# Editing a minibinder against a GntR-family regulator

The target was a GntR-family transcriptional regulator from Burkholderiales.

Target sequence: MTQNNQPPAAKPTLYQSISDHLLEMIREGQFPVGAKLPTEMELCEQFGVGRHTAREAVRKLTDLGVVERRRRAGTTVVRQHPEPQFGLELETTNQLQRYLEFTDLHVHKRVMDLSKLPRETALDGDPADWFKVETYRCVPGTKRAISWTDIYLRKEYEAVADFISSKPGGVYPLLEEHCGEVVEAIEMEISASRFPPRVARFLEYEAADPALLIIRSFRNPSGKLLEVAVSFYPPYEFRYVTRLSRRDGQHKTRS

Starting binder sequence: MNDWDEFFIEEIDSVEVTVEEDDDGETTVTIDIEGKAKQNGRTFLVRIRIRFTFDKDGDLILR

Folding the sequences together gives this model.
């Protein structure tokens, strides 16, 4: 029994394990687009399972839009990757996107004694409860800084700052890993700004130059604000792109 | 490992667009999107606000 209905790392059901395996084989090209999957009977034999389990595994792949059942033709691979549900994507240039995937944030400095909190963010209450870590990211293989992020954290999470440069993936996973928090909600505000003078000097831009300002606020299930990240990006090297599509849960879509 | 490859809105609950003009003739366009997003098998509640302000001549105002 997959009774561990806790974190996503809990044991999957038997049909889920089979569908995950088949999906991996499709992703790796063992069943290219246009190929037929094994029949339900062949899956039963291959995986040592009953017909209901094999059928549910195939149904899962069908629901993901990776395969399609056709009368008389069996089950055919129609996509190598699951169809996006509704998608809102953050896109940078190809160079910057790869940088973000494989580099750590670099810490410029910590500011432990804040006299004020920025007014245009979700931050509230006593500045003494918060501290700031000034960070930046570089083009891979160079010292060229391409973006700046001020990360505001509650002082009770001070130990997290020691790990910011040591792992990819940003700060909120560190809050979950080291502080026992769970991030449930993310608020993002996107607007146009000028670079603050200190950031402009560091990134070697003019203070009057336009910047894409992205503010992200991270909250736990009780609504407690855990982190606010204030990021400045140069407009020529960063583009926010959003794609919205209809979810098939309500309607059938034709591809 | 890959923060950006699998982040996407799973469900749209609302999209609201407002246009407000202040006493100085400055126009602010706000787009608010609320929904749920998935990243690395995790579902998050997401609110995205996009805001731009234009002066009376239609030029973008930078803060």

Nothing here was measured in a laboratory: all structures and outcomes were computational predictions.

## 1. Asn2→Pro, Asp3→Asn and Trp4→Phe

Editing the binder's N-terminal loop with Asn2→Pro, Asp3→Asn and Trp4→Phe left the ranking about level. In a shifted pose, Pro2 lay against target Gly169 and Tyr172 instead of Glu101, and Asn3 only grazed target Gly169. Phe4 kept the tryptophan's contact with target Leu100 and added Arg216 and Tyr233. The rearrangement brought no net gain, so the starting sequence remained the working design.

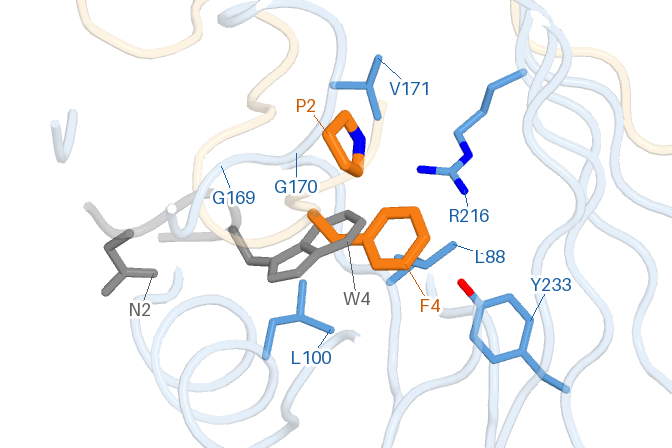
Trp4→Phe and Asn2→Pro, with old side chains in gray, new ones in orange and target residues, including Leu100, Gly169 and Arg216, in blue. The close-ups each come from a single predicted structure, whose polar contacts are dashed; the text follows the consensus of the predictions, so the two can differ.

## 2. Phe8→Trp, Leu60→Thr and Leu62→Ala

The variant carrying Phe8→Trp, Leu60→Thr and Leu62→Ala ranked worse and was dropped. Leu62, in the binder's C-terminal loop, had covered target Ala192, Ser193, Arg194 and Pro210; alanine reached only Ser193 and Arg194. Binder positions 8 and 60 lost only faint contacts. Reduced hydrophobic packing at position 62 was a plausible cause, though that edit was not isolated.

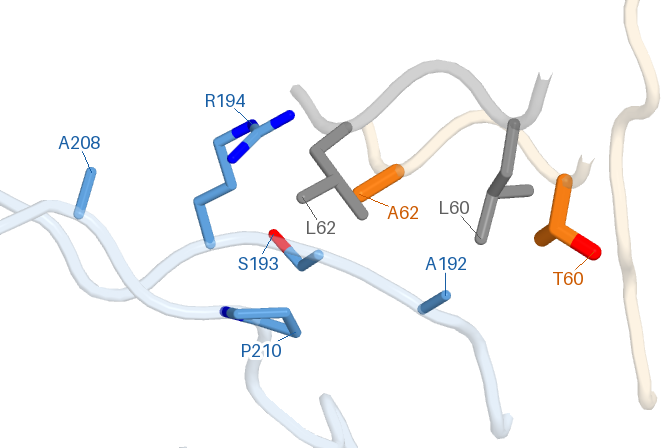
Leu62→Ala and Leu60→Thr beside target Ala192, Ser193, Arg194 and Pro210.

## 3. Asp5→Glu and Leu45→Lys

Asp5→Glu with Leu45→Lys was predicted to be harmless, but no better. Binder Asp5 had sat near the like charge of target Glu101, whereas Glu5 made no lasting contact. On the binder's third strand, Lys45 preserved the backbone hydrogen bonds to target Glu184 and Ile186 and added a salt bridge to Glu184. Despite this apparently favorable chemistry, neither edit was kept.

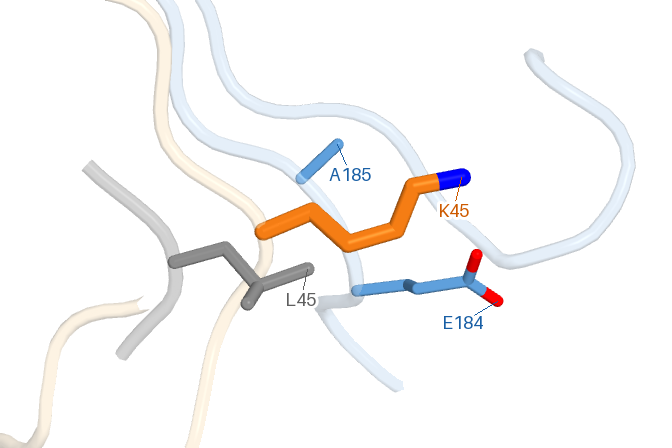
Leu45→Lys next to target Glu184 and Ala185.

## 4. Phe8→Leu, Arg51→Gln and Ile61→Val

With Phe8→Leu, Arg51→Gln and Ile61→Val, the variant roughly tied with the working design, which stayed in place. Gln51 lost the arginine's salt bridge to target Glu189 but retained the backbone hydrogen bond to Ile190. The two edited loop residues had only brushed the target, so the salt bridge seemed dispensable in this setting.

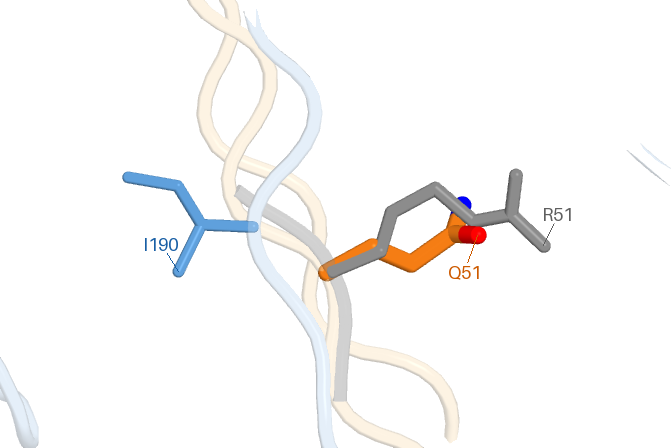
Arg51→Gln near target Ile190, with the old binder overlaid on the new pose.

## 5. Phe7→Val, Leu45→Trp and Phe52→Met

The combination of Phe7→Val, Leu45→Trp and Phe52→Met scored below the working design and was discarded. The ring of binder Phe52 had rested on target Ser191 and Ala192, while the more flexible methionine found no stable partner. Trp45 kept the strand's backbone bonds, and Val7 met target Gln97. Losing the ring at position 52 may have outweighed the new contacts.

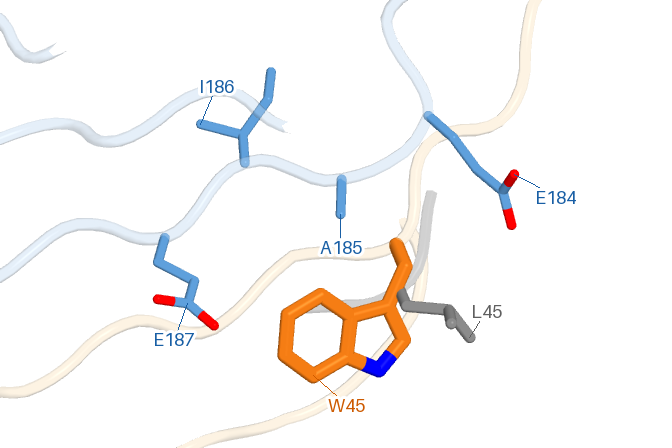
Leu45→Trp along target Glu184 to Glu187.

## 6. Trp4→Phe and Glu10→Asp

Trp4→Phe plus Glu10→Asp ranked higher and became the working design. Where tryptophan had touched target Leu100, Phe4 settled among Tyr172, Ile186 and Phe218, a largely hydrophobic target patch suited to a phenyl ring. In the shifted pose, binder Asp5 formed a salt bridge with target Arg216, and binder Phe7 met target Met188.

Position 10 made no steady contact before or after, which pointed toward Phe4. However, Trp4→Phe had brought no gain in variant 1, so its accompanying edits probably mattered.

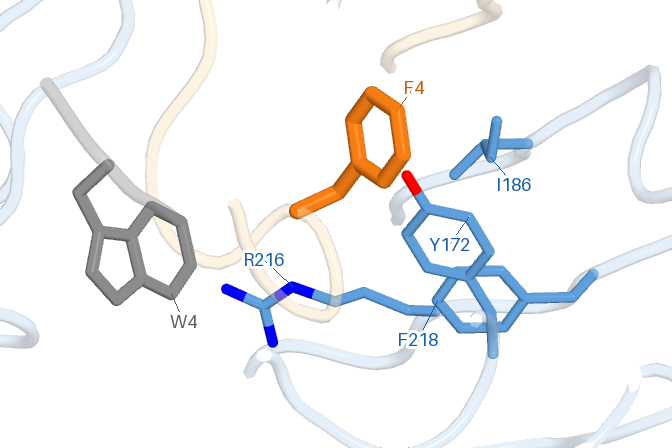
Trp4→Phe among target Tyr172, Ile186, Arg216 and Phe218, with the old binder superimposed on the new pose.

## 7. Phe4→Leu, Leu45→Phe and Arg49→Glu

Together, Phe4→Leu, Leu45→Phe and Arg49→Glu were predicted to be harmful and were not adopted. Leu4 lost the ring's contacts, and the bridge from binder Asp5 to target Arg216 disappeared. Both strand positions kept their backbone bonds, but Glu49 placed a negative charge beside target Glu189. Lost loop packing, repulsion or both could have caused the decline.

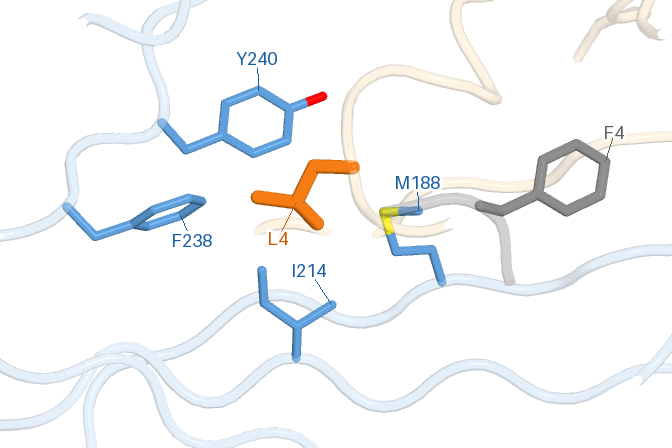
Phe4→Leu with target Met188, Ile214, Phe238 and Tyr240, the old binder overlaid on the new pose.

## 8. Asp5→Glu and Val15→Tyr

Asp5→Glu and Val15→Tyr made little difference to the ranking and were set aside. Tyr15, on the binder's first strand, reached target Leu244 and Lys252, which valine had not. Meanwhile Glu5 lost the bridge to target Arg216, and binder Phe4 left target Tyr172 and Ile186. Gains and losses may have cancelled.

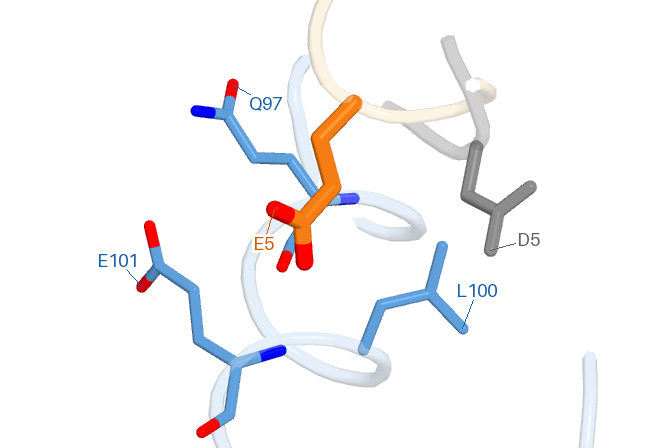
Asp5→Glu near target Gln97, Leu100 and Glu101, with the old binder placed on the new pose.

## 9. Phe7→Ile, Gln39→Tyr and Leu45→Lys

The variant with Phe7→Ile, Gln39→Tyr and Leu45→Lys scored about the same as the working design and did not replace it. Ile7 preserved the backbone bond to target Leu88 and the packing against Met188, suggesting that another hydrophobic side chain could serve there. Binder position 39 remained peripheral. Lys45 again paired with target Glu184 without evident benefit.

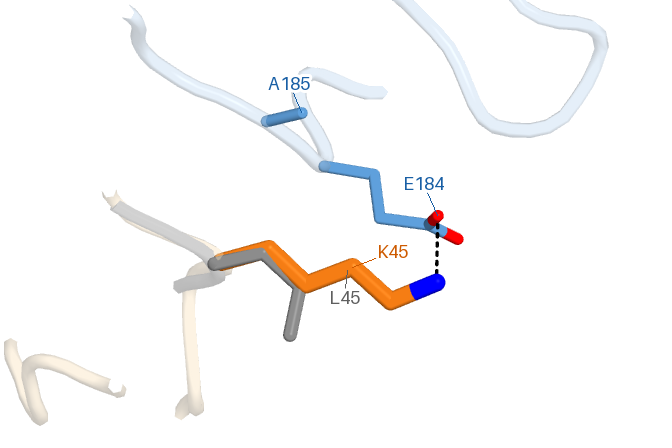
Leu45→Lys alongside target Glu184 and Ala185.

## 10. Arg42→Lys and Leu62→Gln

Arg42→Lys with Leu62→Gln ranked far worse and was rejected. Lys42 reproduced the arginine's salt bridge to target Glu176 and hydrogen bond to Val183. Polar Gln62, however, lost target Ala192 and Pro210, just as alanine had in variant 2, strengthening the case for leucine on that nonpolar surface. Binder Phe4 also left target Tyr172 and Ile186 as the pose moved, and a contribution from Lys42 could not be excluded.

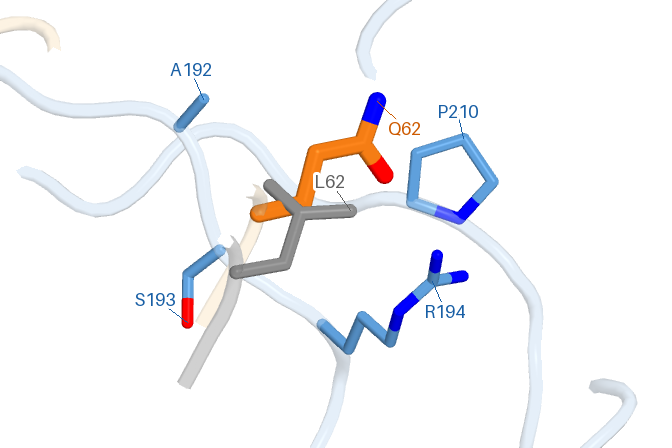
Leu62→Gln beside target Ala192, Ser193, Arg194 and Pro210.

## 11. Asp5→Glu, Ile12→Leu and Val15→Tyr

Combining Asp5→Glu, Ile12→Leu and Val15→Tyr gave a variant superior by the score, and all three edits entered the working design. The longer Glu5 bridged to target Arg137 as well as Arg216 and hydrogen-bonded to Tyr233. Leu12 exchanged packing against target Phe86 and Leu244 for packing and a backbone hydrogen bond with Gln85. Tyr15 only skimmed target Leu244.

Ile12→Leu alone separated this variant from variant 8, so it made the difference in this background, perhaps by letting the preceding loop sit more favorably.

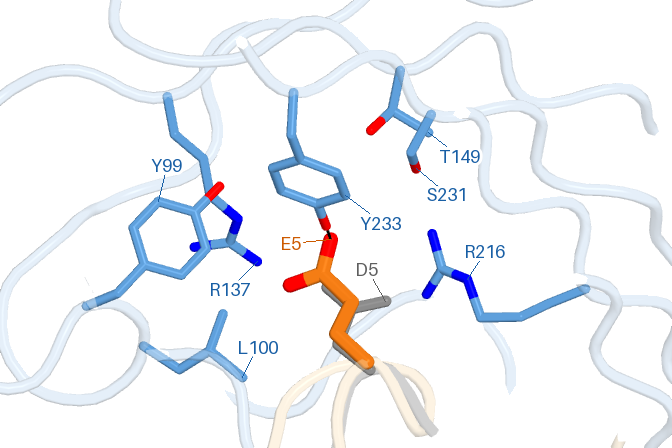
Asp5→Glu among target Leu100, Arg137, Arg216 and Tyr233.

## 12. Ile50→Val and Arg63→Lys

Ile50→Val and Arg63→Lys were predicted to be roughly neutral and were not carried forward. The smaller Val50 still rested against target Ile190. Lys63 gave up the salt bridge to target Glu120, and binder Arg51 lost its bridge to target Glu189. As in variant 4, such charge pairs appeared to count for little.

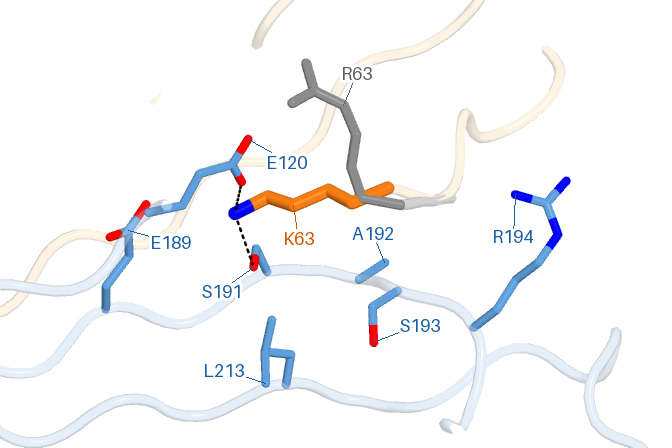
Arg63→Lys near target Glu120, Ala192, Ser193 and Arg194.

## 13. Asp3→Ser, Arg49→Ala and Arg51→Glu

After Asp3→Ser, Arg49→Ala and Arg51→Glu, the variant ranked lower, and the working design stood. Binder Asp3 had hydrogen-bonded to the backbone of target Val171 and Tyr172; serine merely grazed target Leu100. Ala49 and Glu51 maintained the strand pairing but lost their side-chain contacts with target Glu189. Either the lost loop bonds or the removal of positive charge beside an acidic target strand could have been responsible.

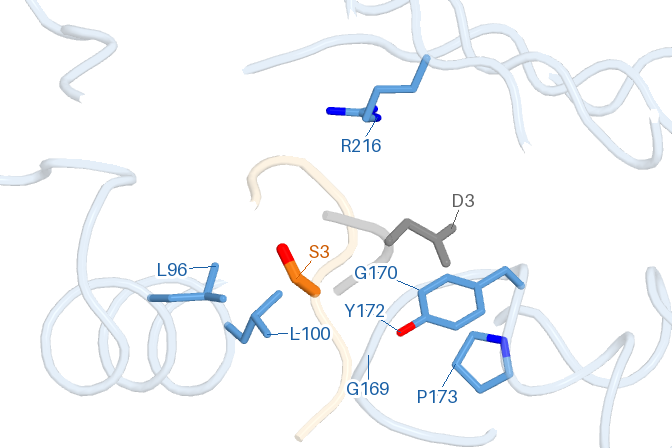
Asp3→Ser with target Leu100, Gly170, Tyr172 and Arg216.

## 14. Phe4→His and Leu12→Met

Phe4→His with Leu12→Met proved inferior by the score and was abandoned. The more polar His4 did not maintain the packing against target Tyr172 and Ile186, and Met12 lost its hold on target Gln85. Binder Asp3 also lost hydrogen bonds as the pose changed. The result echoed variant 7, although neither variant replaced Phe4 alone.

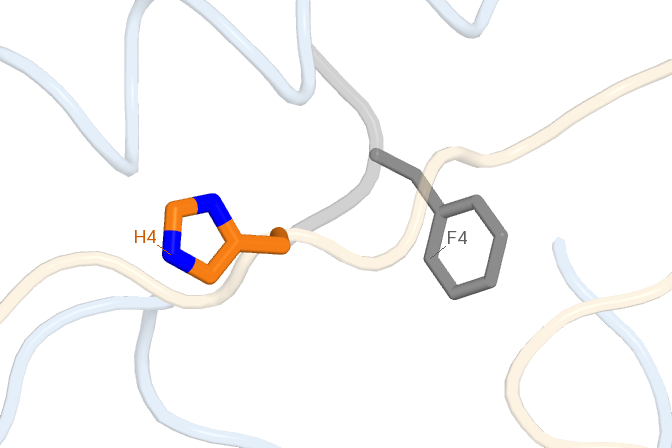
Phe4→His with the old binder overlaid on the new pose and no target residue near enough to draw.

## 15. Asp3→Asn, Glu5→Pro and Arg63→Met

The variant bearing Asp3→Asn, Glu5→Pro and Arg63→Met scored above the working design and replaced it. Neutral Asn3 lay against target Gly169 and Pro173, without the aspartate's hydrogen bonds or its closeness to negatively charged target Glu227. Pro5 surrendered the glutamate's salt bridges and took over target Tyr172 and Ile186, while binder Phe4 moved to target Leu100, Gly169 and Gly170. Met63 traded the bridge to target Glu120 for a backbone hydrogen bond with Ala192.

Proline may have stiffened the loop while covering hydrophobic surface, but no single edit could be credited.

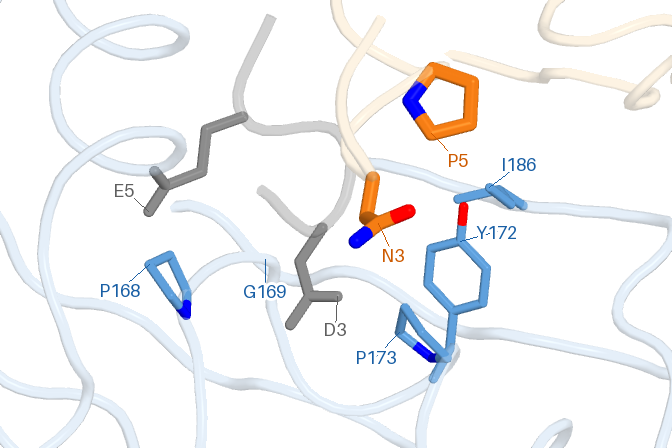
Asp3→Asn and Glu5→Pro near target Gly169, Tyr172, Pro173 and Ile186, with the old binder superimposed on the new pose.

## The resulting design and the target's preferences

Variant 15 was the best overall, ranking far higher than the start, with a confidently predicted interface. It carried Asp3→Asn, Trp4→Phe, Asp5→Pro, Glu10→Asp, Ile12→Leu, Val15→Tyr and Arg63→Met.

Final binder sequence: MNNFPEFFIDELDSYEVTVEEDDDGETTVTIDIEGKAKQNGRTFLVRIRIRFTFDKDGDLILM

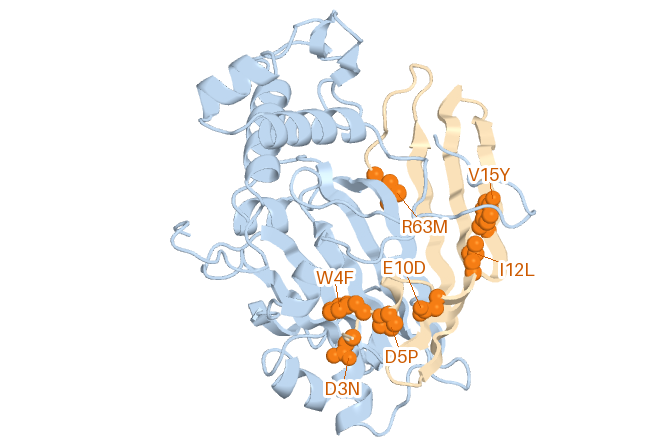
The whole final complex, with the target pale blue, the binder pale orange and side chains differing from the start as orange spheres.

The predictions favored a binder whose third strand paired with target Glu184 to Ile190 through the backbone at positions 45, 47, 49 and 51. Hydrophobic binder residues flanked this pairing: Phe44 on target Tyr172 and Val183, isoleucine or valine at 50 on target Ile190, and Phe52 and Leu62 around target Ala192. A positive side chain at binder position 42 met target Glu176.

In the binder's N-terminal loop, they favored Phe4, finally accompanied by Pro5, and a hydrophobic residue at 7 against target Met188, with binder Glu6 supplying the bridge to target Arg216. Leucine was preferred at nearby binder position 12.

The changes to avoid, all inferred from combined edits, were a small or polar residue at binder position 62, loss of phenylalanine at 4 or 52, and stripping positive charge from 49 while adding an acid near target Glu189. Individual salt bridges at binder positions 45, 51 and 63 appeared optional; the predictions more consistently favored preserving hydrophobic packing around the paired strands.